# Reworking an antibody Fv against ThiS

The target was the thiamine biosynthesis protein ThiS from an unclassified Candidatus Omnitrophota organism: MMVCLNASKREVPLRSTLESLIELLHLGKNSIVIELNRKVVERTAYASTELHENDVIEIVGFVGGG

The starting Fv was: VH: QVQLVQSGAEVKKPGSSVKVSCKVSGGSLSGYIFNWVRQAPGQGLEWMGRIIPDFDFTNYAQKFQGRVTITADESTSTAYMELSSLRSEDTAVYYCARRHISSLDPIWGQGTMVTVSS VL: DIQMTQSPSSLSASVGDRVTITCQASQDVFNFVNWYQHKPGKAPNLLISDASTLKTGVPSRFSGSGSGTHFTFTISSLQPEDIATYYCQHDRSILSTTFGQGTKLEIK

All structures and outcomes here were computed rather than measured, with designs ranked on their predicted interfaces. Numbering is sequential along each chain. Binder residues carry VH or VL, and unprefixed residues belong to ThiS.

The site combined a hydrophobic patch (Val33, Val40, Val60 and Phe62) with charged neighbours (Glu35, Arg38 and Glu58). In the starting model, CDR-H2 and CDR-L3 covered the patch, while CDR-H3 hydrogen bonded to the Val40 backbone. Arg38 formed salt bridges with VL Asp50 and VL Asp91 and a hydrogen bond with VL Asn34. VL Phe30 rested against Cys4 and Val56.

Each design was made from the current lead, initially this starting Fv.

## Design 1: VH Phe57 to Tyr; VL Leu95 to Tyr

Both substitutions put tyrosine over the hydrophobic patch, where VH Phe57 had touched Val33, Val60 and Phe62, and VL Leu95 had touched Val60. The design ranked worse and could not be placed reliably. Added bulk or polarity near Val60 may have been responsible.

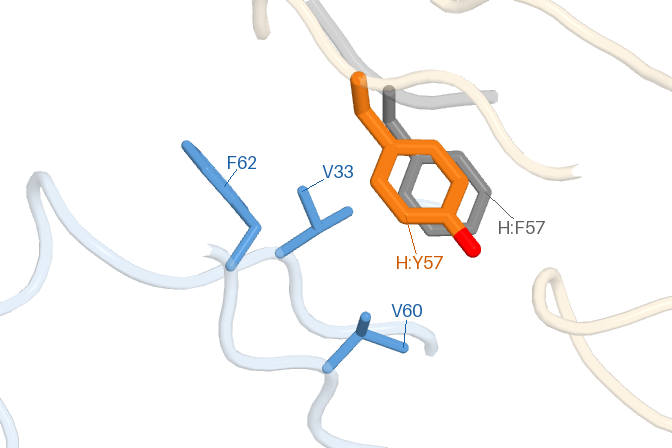
VH Phe57 to Tyr beside Val33, Val60 and Phe62, with the old side chain gray, the new one orange and target residues blue. Each close-up shows one of several predicted models, with close polar atoms joined by dashes; the discussion ignores those that don't recur across predictions.

## Design 2: VH Tyr32 to His, Phe57 to Tyr, Ser103 to Gly; VL Thr97 to Ser

Of the residues replaced, only VH Phe57 had consistently touched ThiS. The ranking stayed about level. VH Tyr57 kept Val60 but lost Val33 and Phe62, while VH Leu104 gained Lys39. This tolerance made VL Tyr95 the likelier problem in design 1.

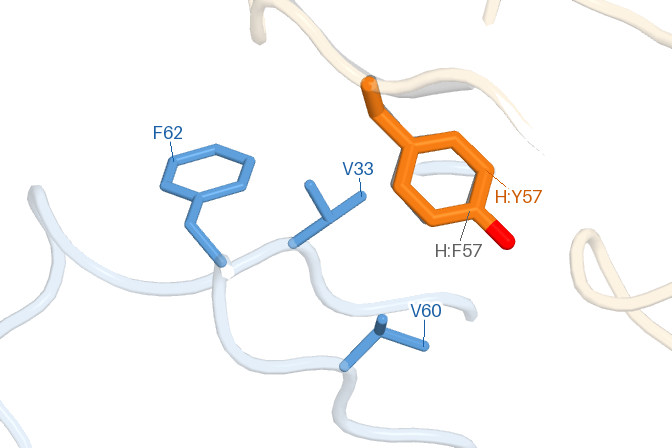
VH Phe57 to Tyr, with Val33, Val60 and Phe62.

## Design 3: VH Asp56 to Ser, Arg99 to Leu, Ser102 to Ala; VL Val33 to Ile

The old residues made only glancing contacts: VH Asp56 with Phe62, VH Arg99 with Glu35 and Arg38, VH Ser102 with Lys39 and Val40, and VL Val33 with Arg38. The modelled interaction got weaker, and the binding mode became uncertain. Such light contacts did not explain the loss.

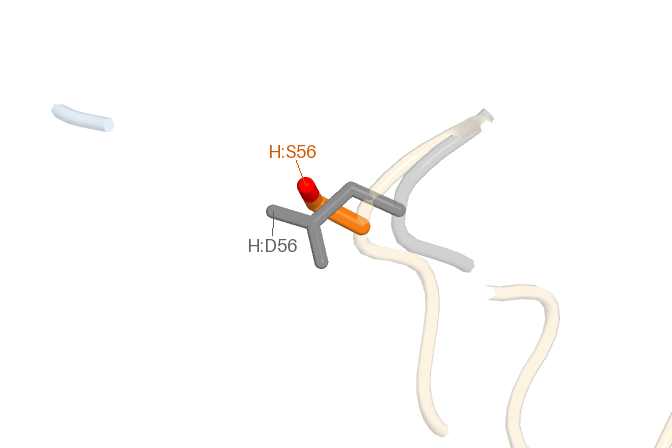
VH Asp56 to Ser, with no target residue near enough to draw.

## Design 4: VH Ile52 to Asn, Arg99 to Met

VH Ile52 had grazed Val40, and VH Arg99 had grazed Glu35 and Arg38. This pair ranked far worse, leaving no dependable pose. Like design 3, it removed a positive charge near Glu35, which may have mattered, though polar asparagine beside Val40 was also suspect.

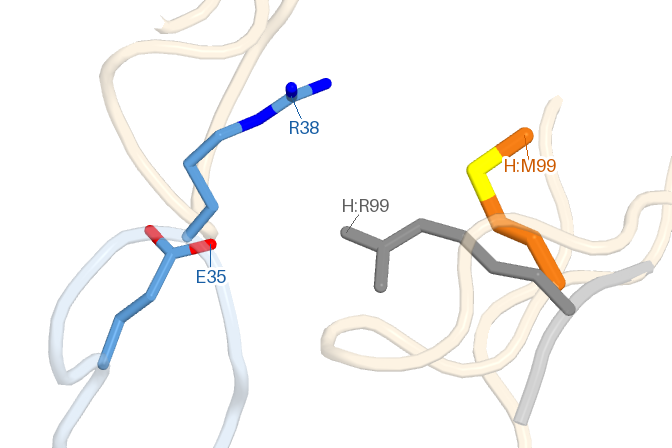
VH Arg99 to Met near Glu35 and Arg38, overlaid on the earlier design's pose.

## Design 5: VH Asp56 to Leu, Ile101 to Phe, Ser102 to Pro; VL Asp91 to Gln

VH Ile101 had touched Val40 and Glu42 and supplied the backbone bond to Val40. VL Asp91 had paired with Arg38, while the other two were peripheral. The modelled interaction was essentially unchanged.

VH Phe101 kept the old contacts, and VL Gln91 lay against Arg38 without a salt bridge. A new bridge from VH Arg99 to Glu35 may have compensated.

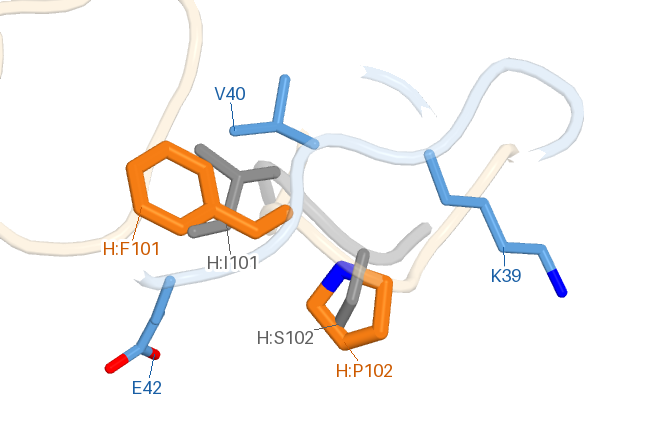
VH Ile101 to Phe and VH Ser102 to Pro, with Lys39, Val40 and Glu42.

## Design 6: VL Arg92 to Ser

The arginine had brushed Cys4, Ala7, Val56 and Glu58. Serine ranked about the same. It only skimmed Glu35 and Glu58, but VL Ser93 gained a hydrogen bond to Glu58, and the VL Ile94 backbone bond moved from Glu35 to Glu58. The loop apparently traded comparable contacts.

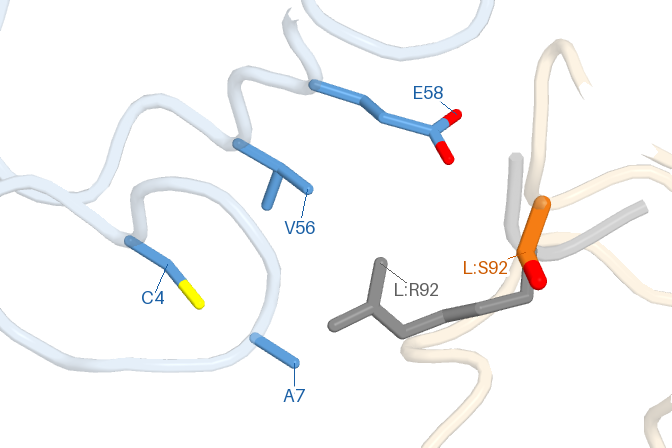
VL Arg92 to Ser, with Cys4, Ala7, Val56 and Glu58.

## Design 7: VH Leu104 to Ile; VL Ser93 to Thr

VH Leu104 had leaned on Arg38, and VL Ser93 on Glu58. The design ranked worse, with no clear placement on ThiS. Both substitutions added branching next to the backbone, which can crowd a loop, but their effects could not be separated.

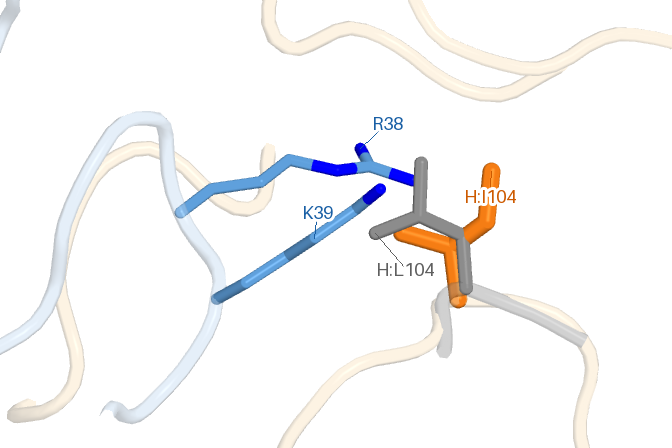
VH Leu104 to Ile, with Arg38 and Lys39.

## Design 8: VH Phe55 to Leu, Ile101 to Asn; VL Phe32 to Leu, Ser93 to Thr

VH Phe55 had covered Val33, Val40 and Arg43, and VL Phe32 had covered Asn37, Arg38 and Val56. VH Ile101 had met Val40 and Glu42, and VL Ser93 had met Glu58. The modelled interaction got far weaker, and no reliable complex emerged. Losing both broad aromatic surfaces plausibly contributed.

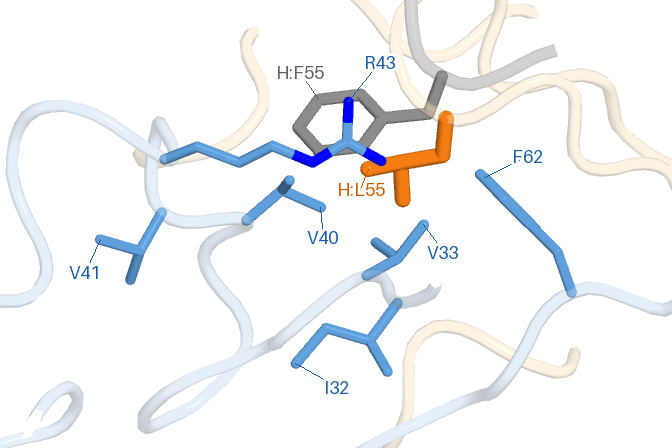
VH Phe55 to Leu near Val33, Val40, Arg43 and Phe62, overlaid on the earlier design's pose.

## Design 9: VL Ile94 to Leu

The isoleucine had sat against Val33, Glu35 and Val60, with a backbone hydrogen bond to Glu35. Leucine ranked better, and this design became the current lead. It kept Val33, Glu35 and the bond, and reached Val40 in place of Val60. Since the two residues are isomers, the gain probably came from a shape better suited to the patch.

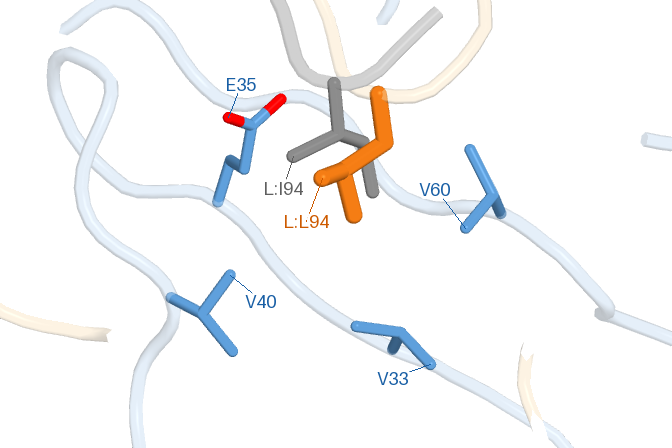
VL Ile94 to Leu, with Val33, Glu35, Val40 and Val60.

## Design 10: VH Phe55 to Ser; VL Leu95 to Thr

Small polar residues replaced the VH ring over Val33, Val40 and Arg43 and the VL leucine on Val60. The result ranked worse. VH Ser55 only brushed Val33 and Arg43, and VL Thr95 only brushed Glu58 and Val60, presumably leaving the hydrophobic patch poorly covered.

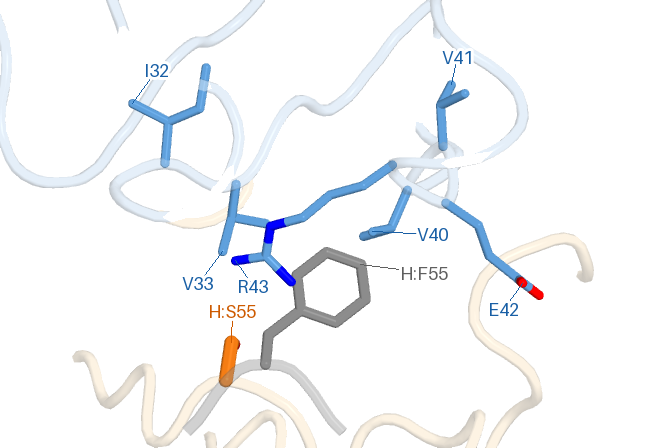
VH Phe55 to Ser, with Val33, Val40, Arg43 and their neighbours.

## Design 11: VH Ile101 to Thr

The isoleucine had contacted Val40 and Glu42. With threonine, the ranking hardly moved. The Glu42 contact went, as did the current lead's salt bridge from VL Arg92 to Glu58, but the Val40 contact and backbone bond survived. Together with design 5, this suggested that the backbone mattered more here than the side chain.

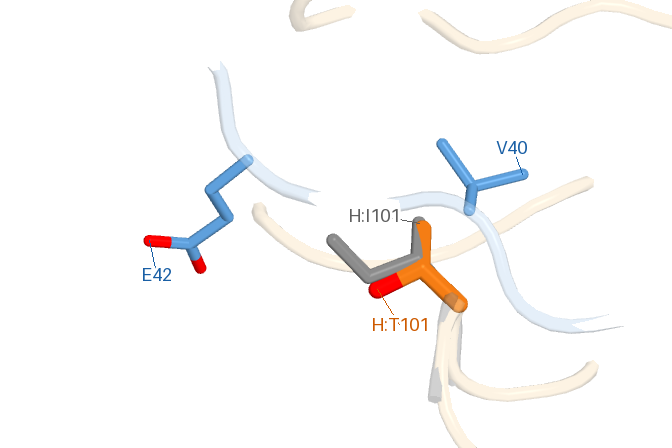
VH Ile101 to Thr, with Val40 and Glu42.

## Design 12: VL Phe32 to Met, Asp91 to Asn, Arg92 to Tyr, Ser93 to Thr

VL Phe32 had covered Asn37, Arg38 and Val56, and VL Asp91 had paired with Arg38. VL Arg92 had bridged to Glu58, which VL Ser93 also touched. This design ranked far worse, and its pose was unresolved. Removing an aromatic ring and complementary charges together was probably too disruptive.

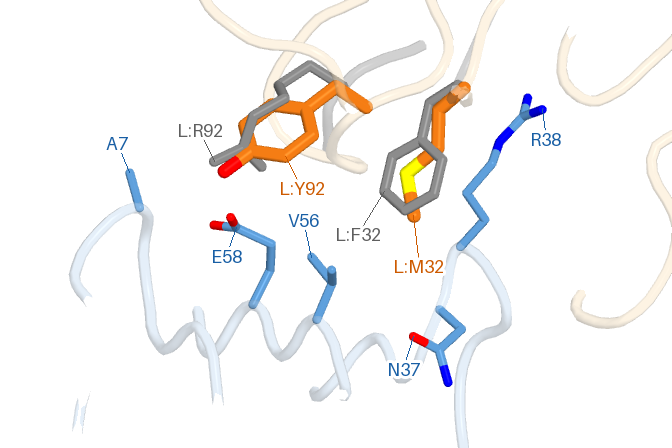
VL Phe32 to Met and VL Arg92 to Tyr near Asn37, Arg38, Val56 and Glu58, overlaid on the earlier design's pose.

## Design 13: VH Leu104 to Ile; VL Ser93 to Ala

The old residues had touched Arg38 and Glu58, respectively. The modelled interaction got stronger, and both substitutions joined the current lead.

VH Ile104 contacted Arg38 and Lys39, while VL Ala93 lay against Glu35 and made a backbone hydrogen bond to it. VH Phe55 gained Phe62, VH Arg99 bonded to the Arg38 backbone, and VL Arg92 reached Glu35. In exchange, VL Leu94 lost Val40 and its Glu35 bond, and VL Leu95 left Val60. The contrast with design 7 suggested that VL position 93 needed to stay small, although those designs also differed at VL position 94.

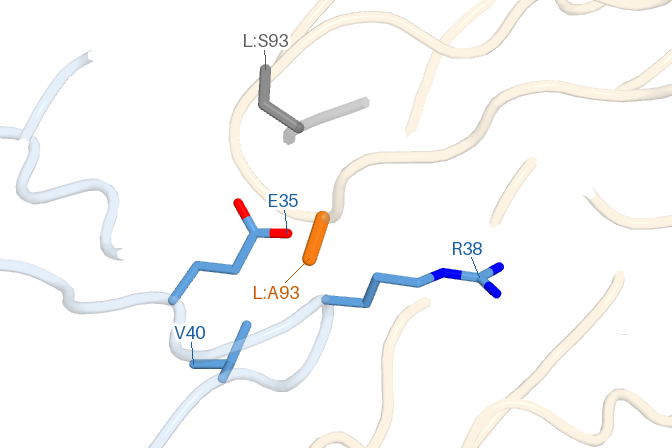
VL Ser93 to Ala near Glu35, Arg38 and Val40, with the old binder overlaid on the new pose.

## Design 14: VH Phe55 to Tyr, Phe57 to Tyr, Ile101 to Thr; VL Ser96 to Asp

VH Phe55 now covered Val33, Val40, Arg43 and Phe62, whereas VH Phe57 only grazed Val60. VH Ile101 still met Val40 and Glu42, and VL Ser96 had no consistent partner. The combination ranked better, and all four substitutions were carried forward.

Both tyrosines kept the existing contacts, VH Thr101 held Val40 but not Glu42, and VL Asp96 still lacked a partner. VL Leu94 regained its backbone bond to Glu35, which may have helped, but no single substitution could be credited.

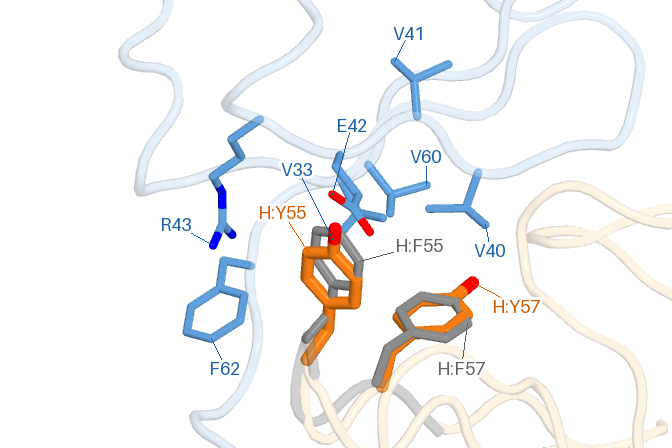
VH Phe55 to Tyr and VH Phe57 to Tyr, with Val33, Val40, Arg43, Val60 and Phe62.

## Design 15: VL Arg92 to Gly

By now the arginine lay along Glu35 and formed a salt bridge with it. Glycine ranked worse. It scarcely reached Glu35, though VL Leu94 gained Glu58. The lost bridge or extra loop flexibility could explain the drop. Serine had been tolerated in design 6, but before this bridge existed.

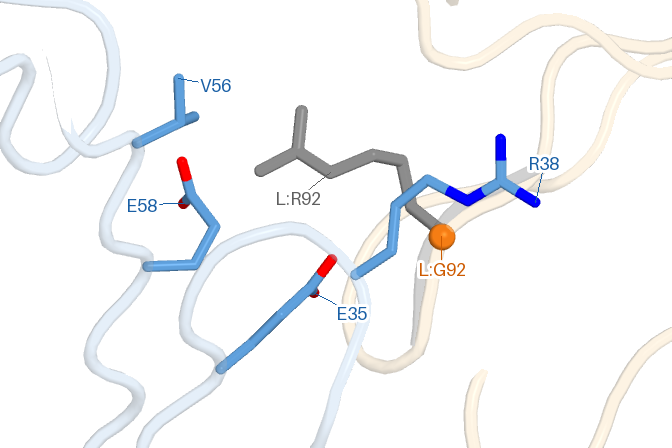
VL Arg92 to Gly, with Glu35, Arg38, Val56 and Glu58.

## Design 16: VL Leu95 to Val

In the current lead, this leucine rested on Glu58. Shortening it weakened the modelled interaction. Valine kept Glu58, and VL Asp91 gained a backbone bond to Arg38, but VL Arg92 lost Glu35 and VH Arg99 lost its bond to Arg38. The cost therefore seemed indirect, arising from shifts in neighbouring contacts.

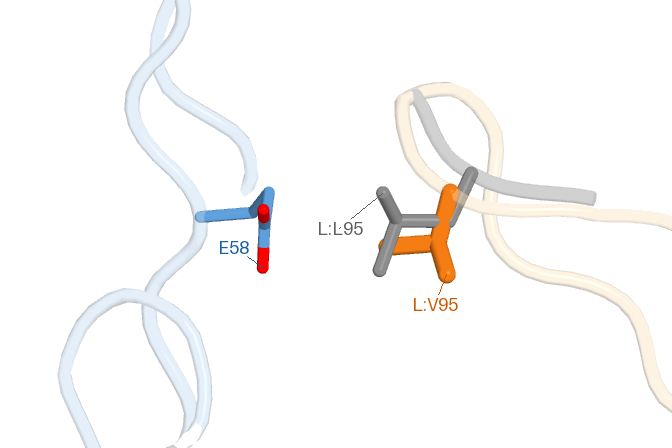
VL Leu95 to Val beside Glu58.

## Design 17: VH Pro53 to Ser, Tyr55 to Ile, Ile104 to Val; VL Leu94 to Lys

VH Pro53 had no regular contact, VH Tyr55 covered much of the patch, and VH Ile104 touched Arg38. VL Leu94 sat among Val33, Ile34, Glu35 and Val60. The modelled interaction became far weaker, with no trustworthy pose. Placing lysine among hydrophobic residues and removing the aromatic ring were both plausible causes.

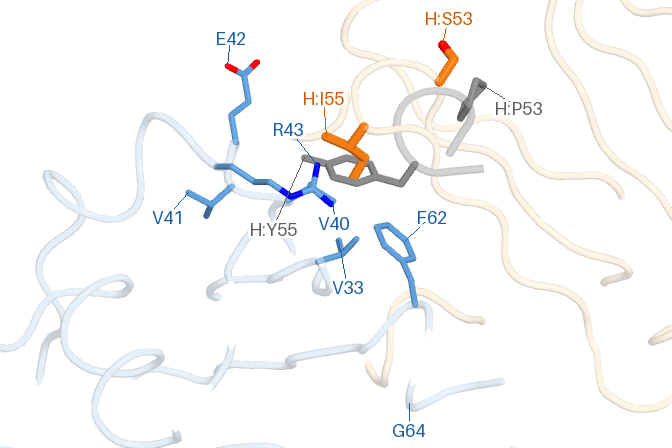
VH Tyr55 to Ile and VH Pro53 to Ser, with Val33, Val40, Arg43 and Phe62.

## Design 18: VH Ile104 to Gly; VL Leu95 to Val

VH Ile104 had pressed against Arg38, and VL Leu95 against Glu58. The design ranked worse. Glycine lost hold of the target, while valine kept Glu58. The VH Arg99 bond and VL Arg92 bridge disappeared as in design 16, so valine alone might have accounted for the decline.

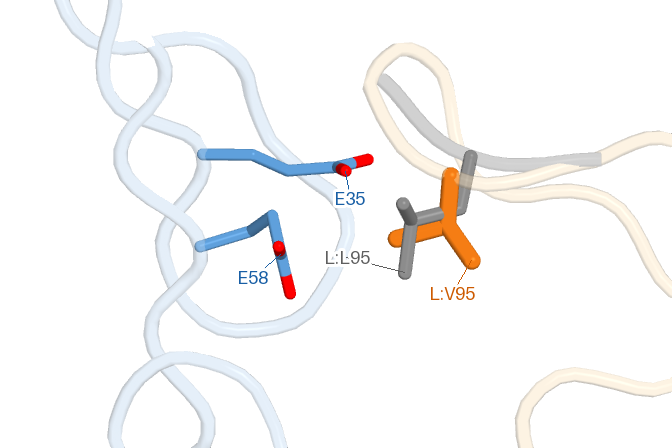
VL Leu95 to Val, with Glu35 and Glu58.

## The final design and what ThiS wants

Design 14 was the best overall: VH: QVQLVQSGAEVKKPGSSVKVSCKVSGGSLSGYIFNWVRQAPGQGLEWMGRIIPDYDYTNYAQKFQGRVTITADESTSTAYMELSSLRSEDTAVYYCARRHTSSIDPIWGQGTMVTVSS VL: DIQMTQSPSSLSASVGDRVTITCQASQDVFNFVNWYQHKPGKAPNLLISDASTLKTGVPSRFSGSGSGTHFTFTISSLQPEDIATYYCQHDRALLDTTFGQGTKLEIK

It carried VH Tyr55, Tyr57, Thr101 and Ile104, along with VL Ala93, Leu94 and Asp96. It ranked far better than the start, with a confidently predicted interface.

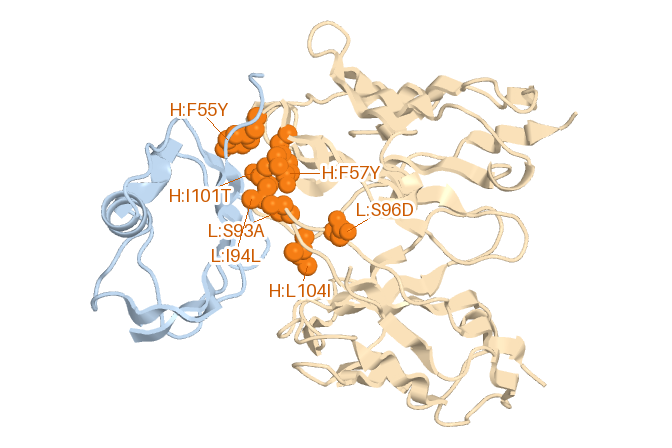
The final complex, with ThiS pale blue, the binder pale orange and side chains that differ from the start as orange spheres.

Over the hydrophobic patch, the predictions favored an aromatic ring at VH position 55 and leucine at VL position 94, the only improvement isolated as a single substitution. The rest of CDR-L3 did best with VL Arg92 pairing with Glu35, a small VL Ala93 alongside it, and VL Leu95 against Glu58.

Around Arg38, the favored model combined charge from VL Asp50, hydrogen bonds from VL Asn34 and VH Arg99, and nonpolar contact from VL Phe32 and VH Ile104. VL Phe30 covered Cys4 and Val56, though it, VL Asn34 and VL Asp50 were never varied. VH position 101 kept its backbone bond to Val40 as isoleucine, phenylalanine or threonine.

The predictions argued directly against VL Gly92 and VL Val95. On the weaker evidence of combined substitutions, they also favored keeping VH Arg99 and the rings at VH position 55 and VL position 32, and avoiding VL Thr93, VL Lys94 and tyrosine or threonine at VL position 95.